# Substitutions in a minibinder against a DUF35 domain protein

The target is a DUF35 domain-containing protein from Actinomycetota.

Target sequence: MPIPIVNYLALDPQPHLVAQQCTACKAKVFGRHNACPNCFALDFTEVDVPTTGVLKTFTIVHHDAKGVPVPYCAAVIDCGGMTVMGNIIGVDPDPEIITRGMEVQLKTYSLGNDAEGVEAIGFGFEPV

Starting binder sequence: GRKEARSLIIYVDGEVVITVKVSKDGEYSISKKDYKKLMDFLSKVSEEEARDILLLISALIEQFYQLINN

Computed backbone of the complex, before any changes:
Amino acid sequence: MPIPIVNYLALDPQPHLVAQQCTACKAKVFGRHNACPNCFALDFTEVDVPTTGVLKTFTIVHHDAKGVPVPYCAAVIDCGGMTVMGNIIGVDPDPEIITRGMEVQLKTYSLGNDAEGVEAIGFGFEPV
Amino acid sequence: GRKEARSLIIYVDGEVVITVKVSKDGEYSISKKDYKKLMDFLSKVSEEEARDILLLISALIEQFYQLINN
């Protein structure tokens, strides 16, 4: 049974990200927080993040830790008003192809199996 | 005397190349030359674009730090 690499990636019914929204100030954050990082209130609700977004900015990484394939494009994406960081996938990491303002869609992919044979699932964003 | 540092090399806007050296104890550095190139580039873009670029660079440094320690 595949598992997502991060707890804010939901695979069902279709792959999508889940944010925690502060009930007081409406700030959205990923992951578990004891208090809102914006206003320090304690209560959150879960909200689904749109699976499409608009590319705001990107960098192309040419050298990274051992075992990390390079080059790759790391990006900041606006998904329905929430800022999401993820890699651009499905195209060459080339500034002639990847441009600010392009529409992108969340895609998942296998990160392989752990030592117990459990498949890990990551995510990135593919040009529409 | 720095602990073993590894290099993260980033192309900003396809042309501005910076190298960030990150040690396993969480120290990181960028040369004065690269810092100036980045700041000069950031002065030519909107405040929102500059903020997004710095956020992305910061996230990449943190991710890199985690990778070299795992």

All structures here are computed, and every effect on binding is inferred from those models rather than measured.

## p.Phe41Arg

This substitution in the binder's first helix is expected to make little difference, so the starting design remains the reference. Phe41 only grazes target Arg100, and arginine makes no lasting contact with the target. The position seems to contribute little to the interface.

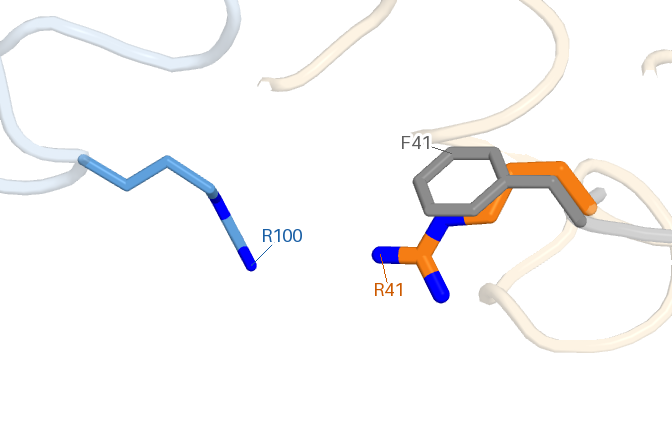
p.Phe41Arg near target Arg100, with the old side chain in gray, the new one in orange and the target in blue. Dashes in these pictures mark polar contacts in a single prediction; the text counts only contacts that most of the models share.

## p.Asp52Gly

The p.Asp52Gly mutant is expected to be a weaker binder and is set aside. Asp52, in the binder's second helix, forms a salt bridge with target Lys56 and rests against target Val76. With glycine, the complex cannot be modelled reliably. Losing the charge pair is a plausible cause, though glycine also tends to destabilize helices.

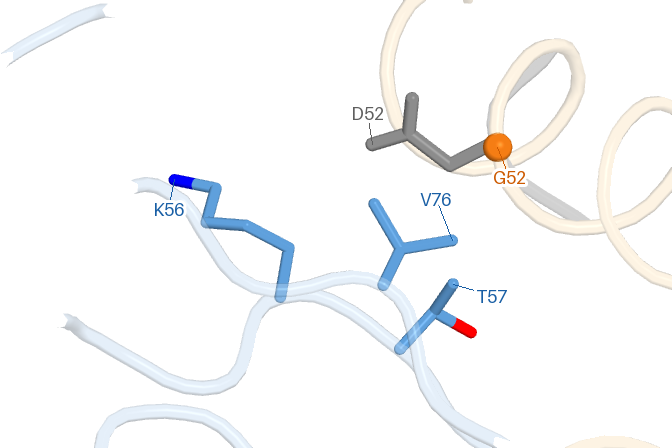
p.Asp52Gly with target Lys56, Thr57 and Val76.

## p.Leu8Lys

Lysine at position 8 is expected to hurt, and leucine stays. In the binder's first strand, Leu8 only brushes target Val61, His63 and Asp64. The mutant has no dependable placement on the target, which such light contacts do not readily explain.

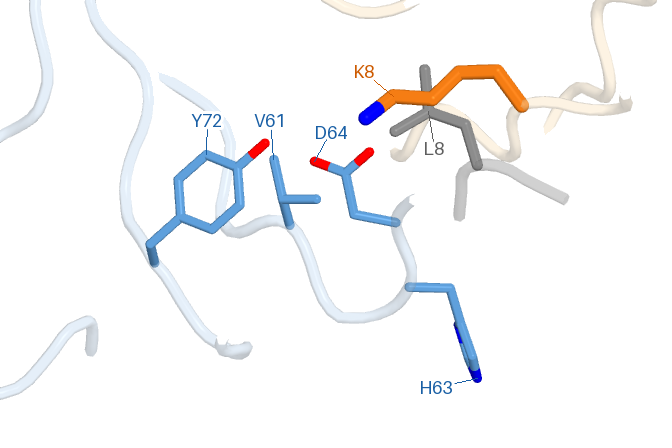
p.Leu8Lys with target Val61, His63, Asp64 and Tyr72.

## p.Ile53Thr

With p.Ile53Thr, the design is expected to be a much stronger binder, and it becomes the reference. Ile53, in the binder's second helix, leans on target Thr57, whereas threonine forms a hydrogen bond with it. Both side chains branch at the beta carbon, but threonine is smaller and carries a hydroxyl. The gain probably comes from giving a polar target residue a polar partner.

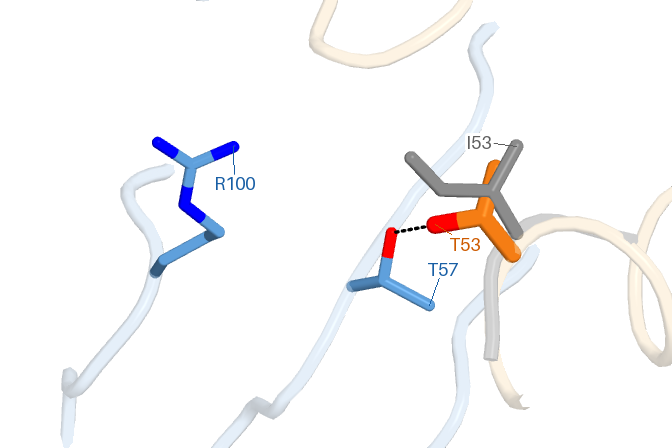
p.Ile53Thr with target Thr57 and Arg100.

## p.Asp13Tyr

This loop substitution is expected to hurt and is not kept. Binder Asp13 pairs its backbone with target Phe58 and forms a salt bridge with target Arg100. Tyrosine preserves the backbone pairing and trades the salt bridge for a hydrogen bond to target Thr57 and packing against Thr57, Phe58 and Arg100. However, binder Ile10 loses contact with target Val61, so the bulky ring may unsettle the neighbouring strand.

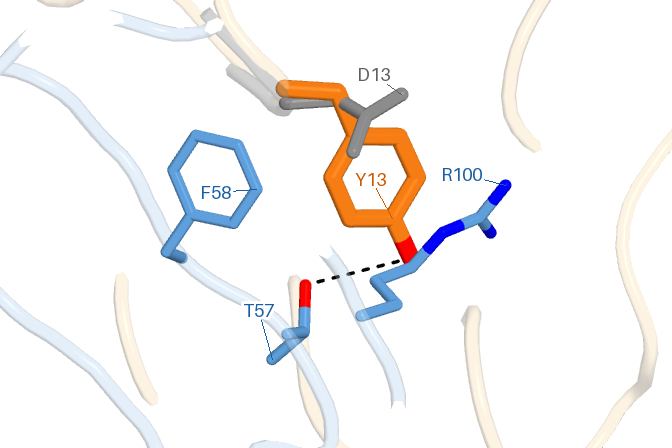
p.Asp13Tyr with target Thr57, Phe58 and Arg100.

## p.Leu8Gln + p.Leu56Lys

Together these are expected to give a much weaker binder, and neither is retained. In the reference, binder Leu8 touches target Asp64, while Leu56 in the second helix nestles among target Thr57, Phe58, Thr59, Ala74, Ala75 and Val76. The mutant yields no trustworthy complex. Burying lysine's charge in that largely nonpolar patch would be costly, but the glutamine may share the blame.

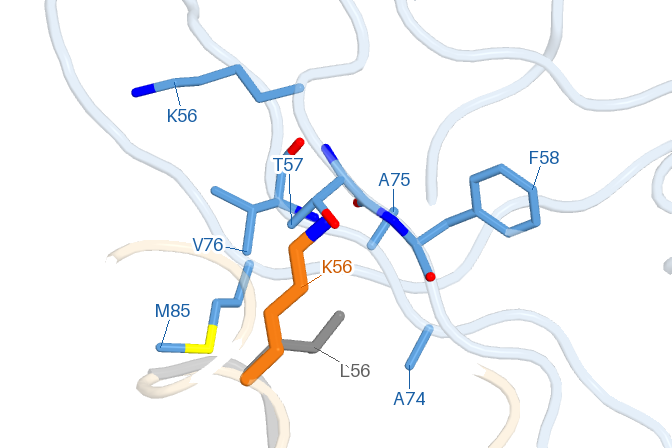
p.Leu56Lys, laid onto the earlier design's pose, with target residues including Phe58, Ala74, Ala75 and Val76.

## p.Glu49Asp + p.Leu67His

This pair in the binder's second helix is expected to hurt, so the reference stands. Aspartate maintains the salt bridge that Glu49 makes with target Arg100. Histidine keeps Leu67's contact with target Ala65 and also reaches target Val68. The contacts offer no clear reason for the decline, and it cannot be assigned to either substitution.

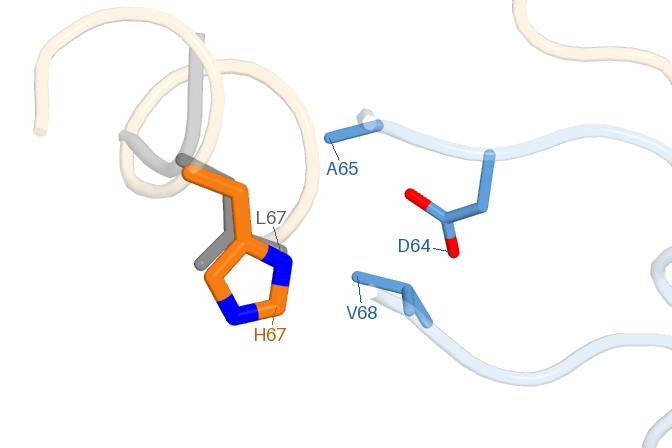
p.Leu67His with target Asp64, Ala65 and Val68.

## p.Val45Tyr + p.Asp52Asn

A much weaker binder is expected from this combination, which is dropped. In a binder loop, Tyr45 lies against target Arg100, which valine hardly reaches. Asn52 still touches target Val76 but lacks aspartate's salt bridge to target Lys56, and binder Glu48 loses its bridge to that lysine too. Taken with p.Asp52Gly, this suggests that the negative charge at 52 matters, although the tyrosine's effect is not separated.

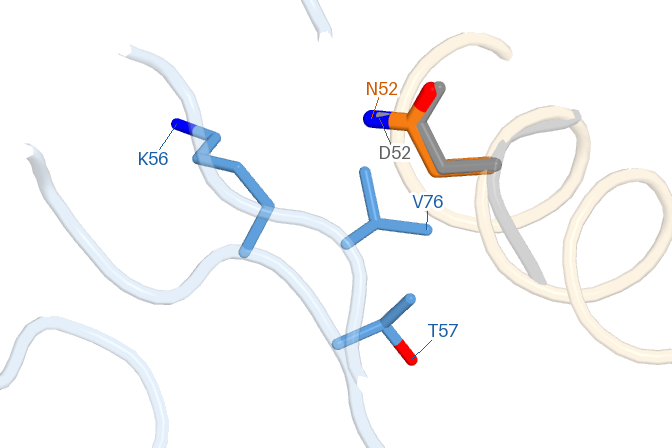
p.Asp52Asn with target Lys56, Thr57 and Val76.

## p.Phe64His

Binding is expected to stay about the same with p.Phe64His, and the reference is unchanged. Late in the binder's second helix, either ring lies against target Asp64 and Ala65. Other contacts are reshuffled: for example, binder Ser7 gains a hydrogen bond to target His63, while binder Ala59 leaves target Met85. This site appears to tolerate a more polar ring.

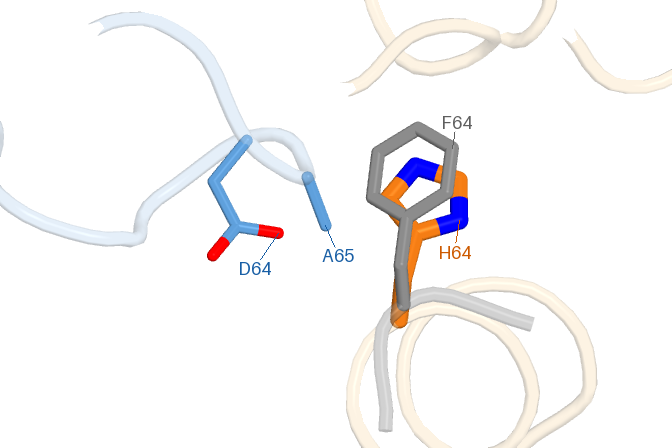
p.Phe64His with target Asp64 and Ala65.

## p.Ile9Ser

Serine at position 9 is expected to hurt badly and is not carried forward. Binder Ile9 makes backbone hydrogen bonds with target His62 and His63 and lays its side chain against His63. Ser9 instead bonds through the backbone with target Thr59 and Ile60, and also hydrogen-bonds to His62. Binder Ser7, Leu8 and Ile10 lose their contacts with target His63, Asp64 and Val61, respectively.

The strand appears to have slipped along its partner. Isoleucine favors strand structure and offers a nonpolar surface, so it may be what holds the pairing in register.

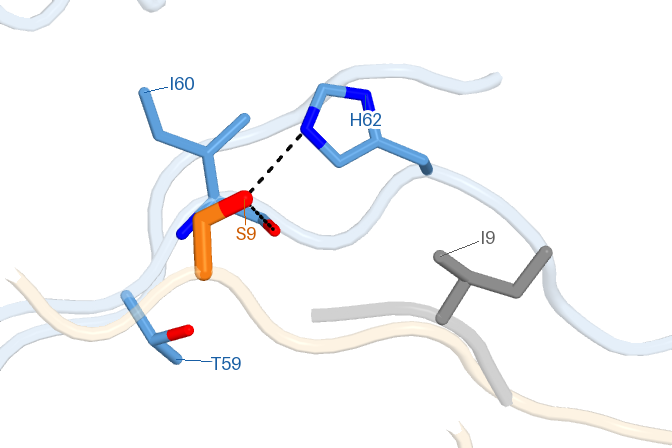
p.Ile9Ser, with the old binder laid onto the new pose, beside target Thr59, Ile60 and His62.

## p.Tyr11Leu + p.Phe64His

This mutant is expected to be a weaker binder and is passed over. In the binder's strand, Leu11 keeps tyrosine's backbone pairing and packing with target Ile60, but touches target Pro95 in place of His62. Binder His64 retains the contacts with target Asp64 and Ala65 and adds a hydrogen bond to the Ala65 backbone. Binder Arg6 also engages target His63, Asp64 and Lys66.

Since p.Phe64His alone is roughly neutral, suspicion falls on the leucine. A wholly nonpolar side chain may be a poor neighbour for target His62.

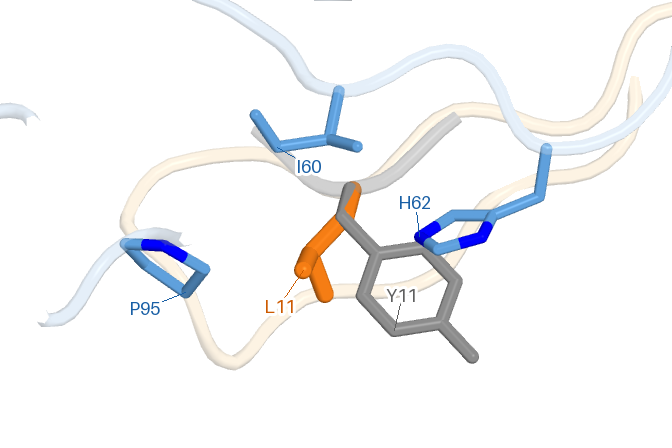
p.Tyr11Leu with target Ile60, His62 and Pro95.

## p.Gly14Met + p.Leu56Phe

These substitutions are expected to hurt severely, and both are discarded. Gly14, in a binder loop, skims target Phe58, Ile60 and Pro95, while binder Leu56 fills the patch around target Phe58 and Val76. No reliable arrangement emerges for the mutant. Both replacements add bulk, and methionine also restricts a flexible backbone, so either could be disruptive.

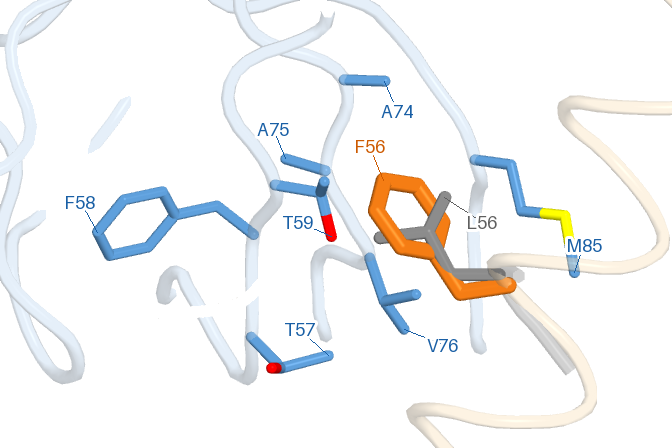
p.Leu56Phe with target residues including Phe58, Thr59, Ala74, Val76 and Met85.

## p.Asp13Asn

Asparagine at position 13 is expected to help, and this mutant becomes the reference. It gives up aspartate's salt bridge but still touches target Arg100 and keeps the backbone pairing with target Phe58. It adds contact and a hydrogen bond with target Thr57, plus a side-chain hydrogen bond to the Phe58 backbone. Elsewhere, binder Tyr11 shifts from target His62 to Pro95, and binder Gln63 bonds to target Tyr72.

Unlike aspartate, an amide can donate hydrogen bonds. Tyrosine here also reaches Thr57 and forfeits the salt bridge, so asparagine's advantage may lie in its compact size and extra bond to the target backbone.

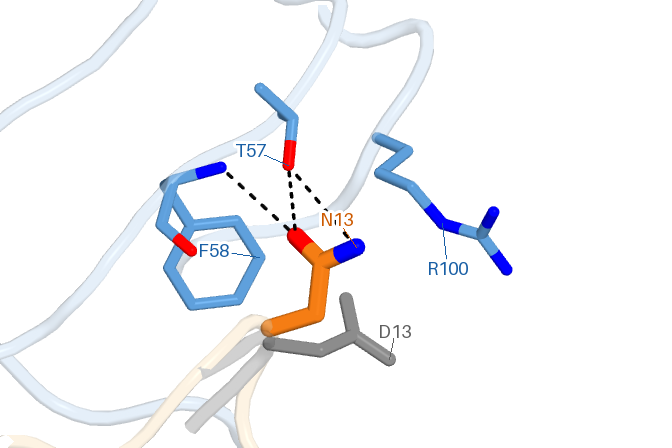
p.Asp13Asn with target Thr57, Phe58 and Arg100.

## p.Leu60Ile + p.Phe64Asn

The design is expected to be a far weaker binder with this pair, so the reference holds. In the binder's second helix, Leu60 sits against target Thr59, Val61 and Ala74, and Phe64 covers target Asp64 and Ala65. The mutant cannot be positioned with confidence. Isoleucine's branching may fit poorly, and asparagine lacks the ring shared by phenylalanine and histidine, but their effects cannot be told apart.

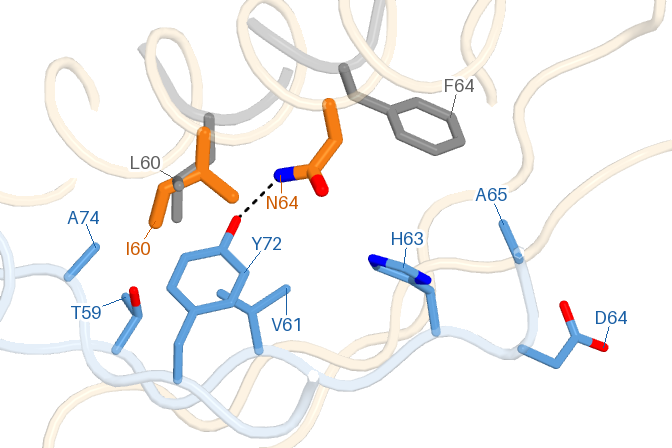
p.Leu60Ile + p.Phe64Asn with target residues including Thr59, Val61, Asp64, Ala65 and Ala74.

## p.Tyr11Gln + p.Glu49Ile

This mutant is expected to be a stronger binder and takes over as the reference. Binder Gln11 preserves the backbone pairing with target Ile60 and exchanges tyrosine's packing against target Ile60 and Pro95 for a hydrogen bond to target His62. Binder Ile49 stays against target Arg100 without glutamate's salt bridge. Binder Asn13 and Leu56 gain packing with target Phe58 and Thr59, respectively, while binder Gln63 loses its bond to target Tyr72.

Glutamine offers His62 a polar partner that leucine cannot, and isoleucine may suit the nonpolar stem of Arg100. Neither is tested alone, so the credit belongs to the pair.

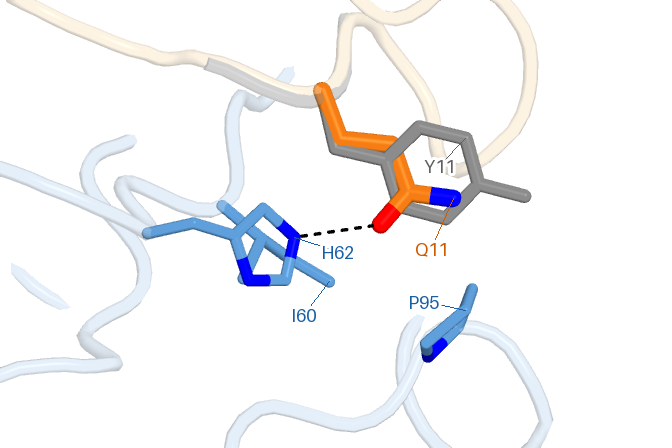
p.Tyr11Gln with target Ile60, His62 and Pro95.

## p.Leu56Phe

On its own, p.Leu56Phe is expected to hurt, and leucine is retained. The ring keeps leucine's contacts with target Phe58, Thr59, Ala74, Ala75 and Val76 and extends to target Thr57 and Met85. Meanwhile, binder Leu8, Glu48 and Asp52 lose their packing against target Asp64, Lys56 and Val76, respectively. An oversized side chain can touch more of the target while prying its neighbours away, which may be happening here.

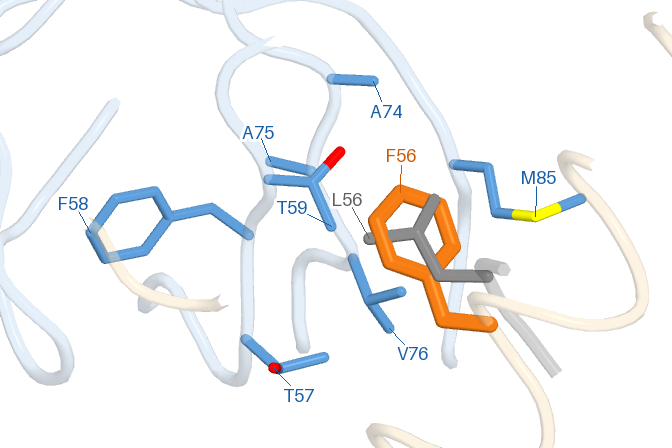
p.Leu56Phe with target Thr57, Phe58, Thr59, Ala74, Ala75, Val76 and Met85.

## p.Ile57Val

No appreciable change is expected from p.Ile57Val, which is not adopted. At this position in the binder's second helix, both side chains make only glancing contact with target Thr59. The methyl group removed probably does little for the interface.

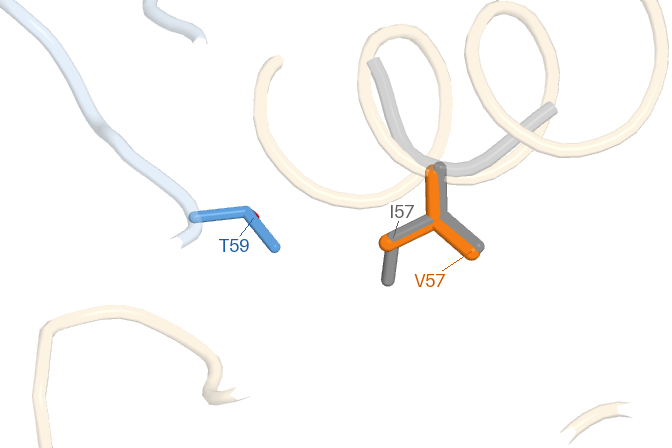
p.Ile57Val with target Thr59.

## p.Leu67Phe

The p.Leu67Phe mutant is expected to bind about as well as the reference, which stays in place. Near the end of the binder's second helix, phenylalanine keeps leucine's contact with target Ala65 and adds target Val68. There seems to be room beside this target loop, but little reward for filling it.

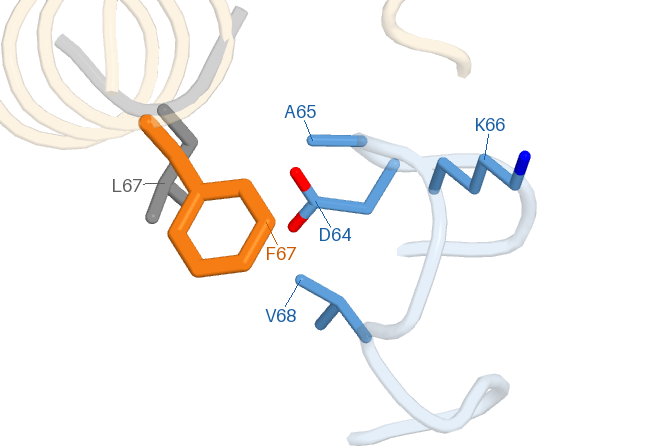
p.Leu67Phe with target Asp64, Ala65, Lys66 and Val68.

## The final design

The best design carries p.Tyr11Gln + p.Asp13Asn + p.Glu49Ile + p.Ile53Thr. It is expected to be a much stronger binder than the starting design, and its interface is modelled with confidence.

Final binder sequence: GRKEARSLIIQVNGEVVITVKVSKDGEYSISKKDYKKLMDFLSKVSEEIARDTLLLISALIEQFYQLINN

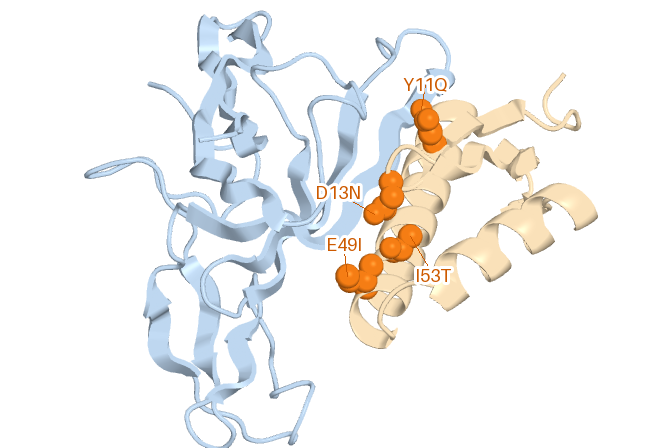
The final complex, with the target in pale blue, the binder in pale orange and the side chains that differ from the start as orange spheres.

## What this target wants from a binder

The predictions favor a binder strand and adjoining loop whose backbone pairs with the target between Phe58 and His63, with a helix lying alongside. Binder Ile9 appears to secure the register, while Leu8 and Ile10 meet target Asp64 and Val61.

Modestly sized polar side chains are favored around target Thr57, namely threonine at binder position 53 and asparagine at 13. Glutamine at 11, facing target His62, and isoleucine at 49, against target Arg100, are favored as a pair. Salt bridges to Arg100 appear dispensable, whereas the models support keeping binder Asp52, accompanied by Glu48, opposite target Lys56.

Along the helix, the predictions favor leucine at binder position 56 against the patch containing target Phe58, Ala74 and Val76. Leu60 beside target Val61 and a ring at 64 beside target Ala65 are worth preserving, though they are only lost together. Binder positions 41, 57 and 67 show some latitude.

The predictions argue against serine at binder position 9, lysine at 8, a bulky ring at 13 or 56, and removing the charge at 52. Leucine at 11 and lysine at 56 also look unfavorable, though each appears only alongside another substitution. Throughout, matching a site's size and polarity is favored over simply touching more of the target.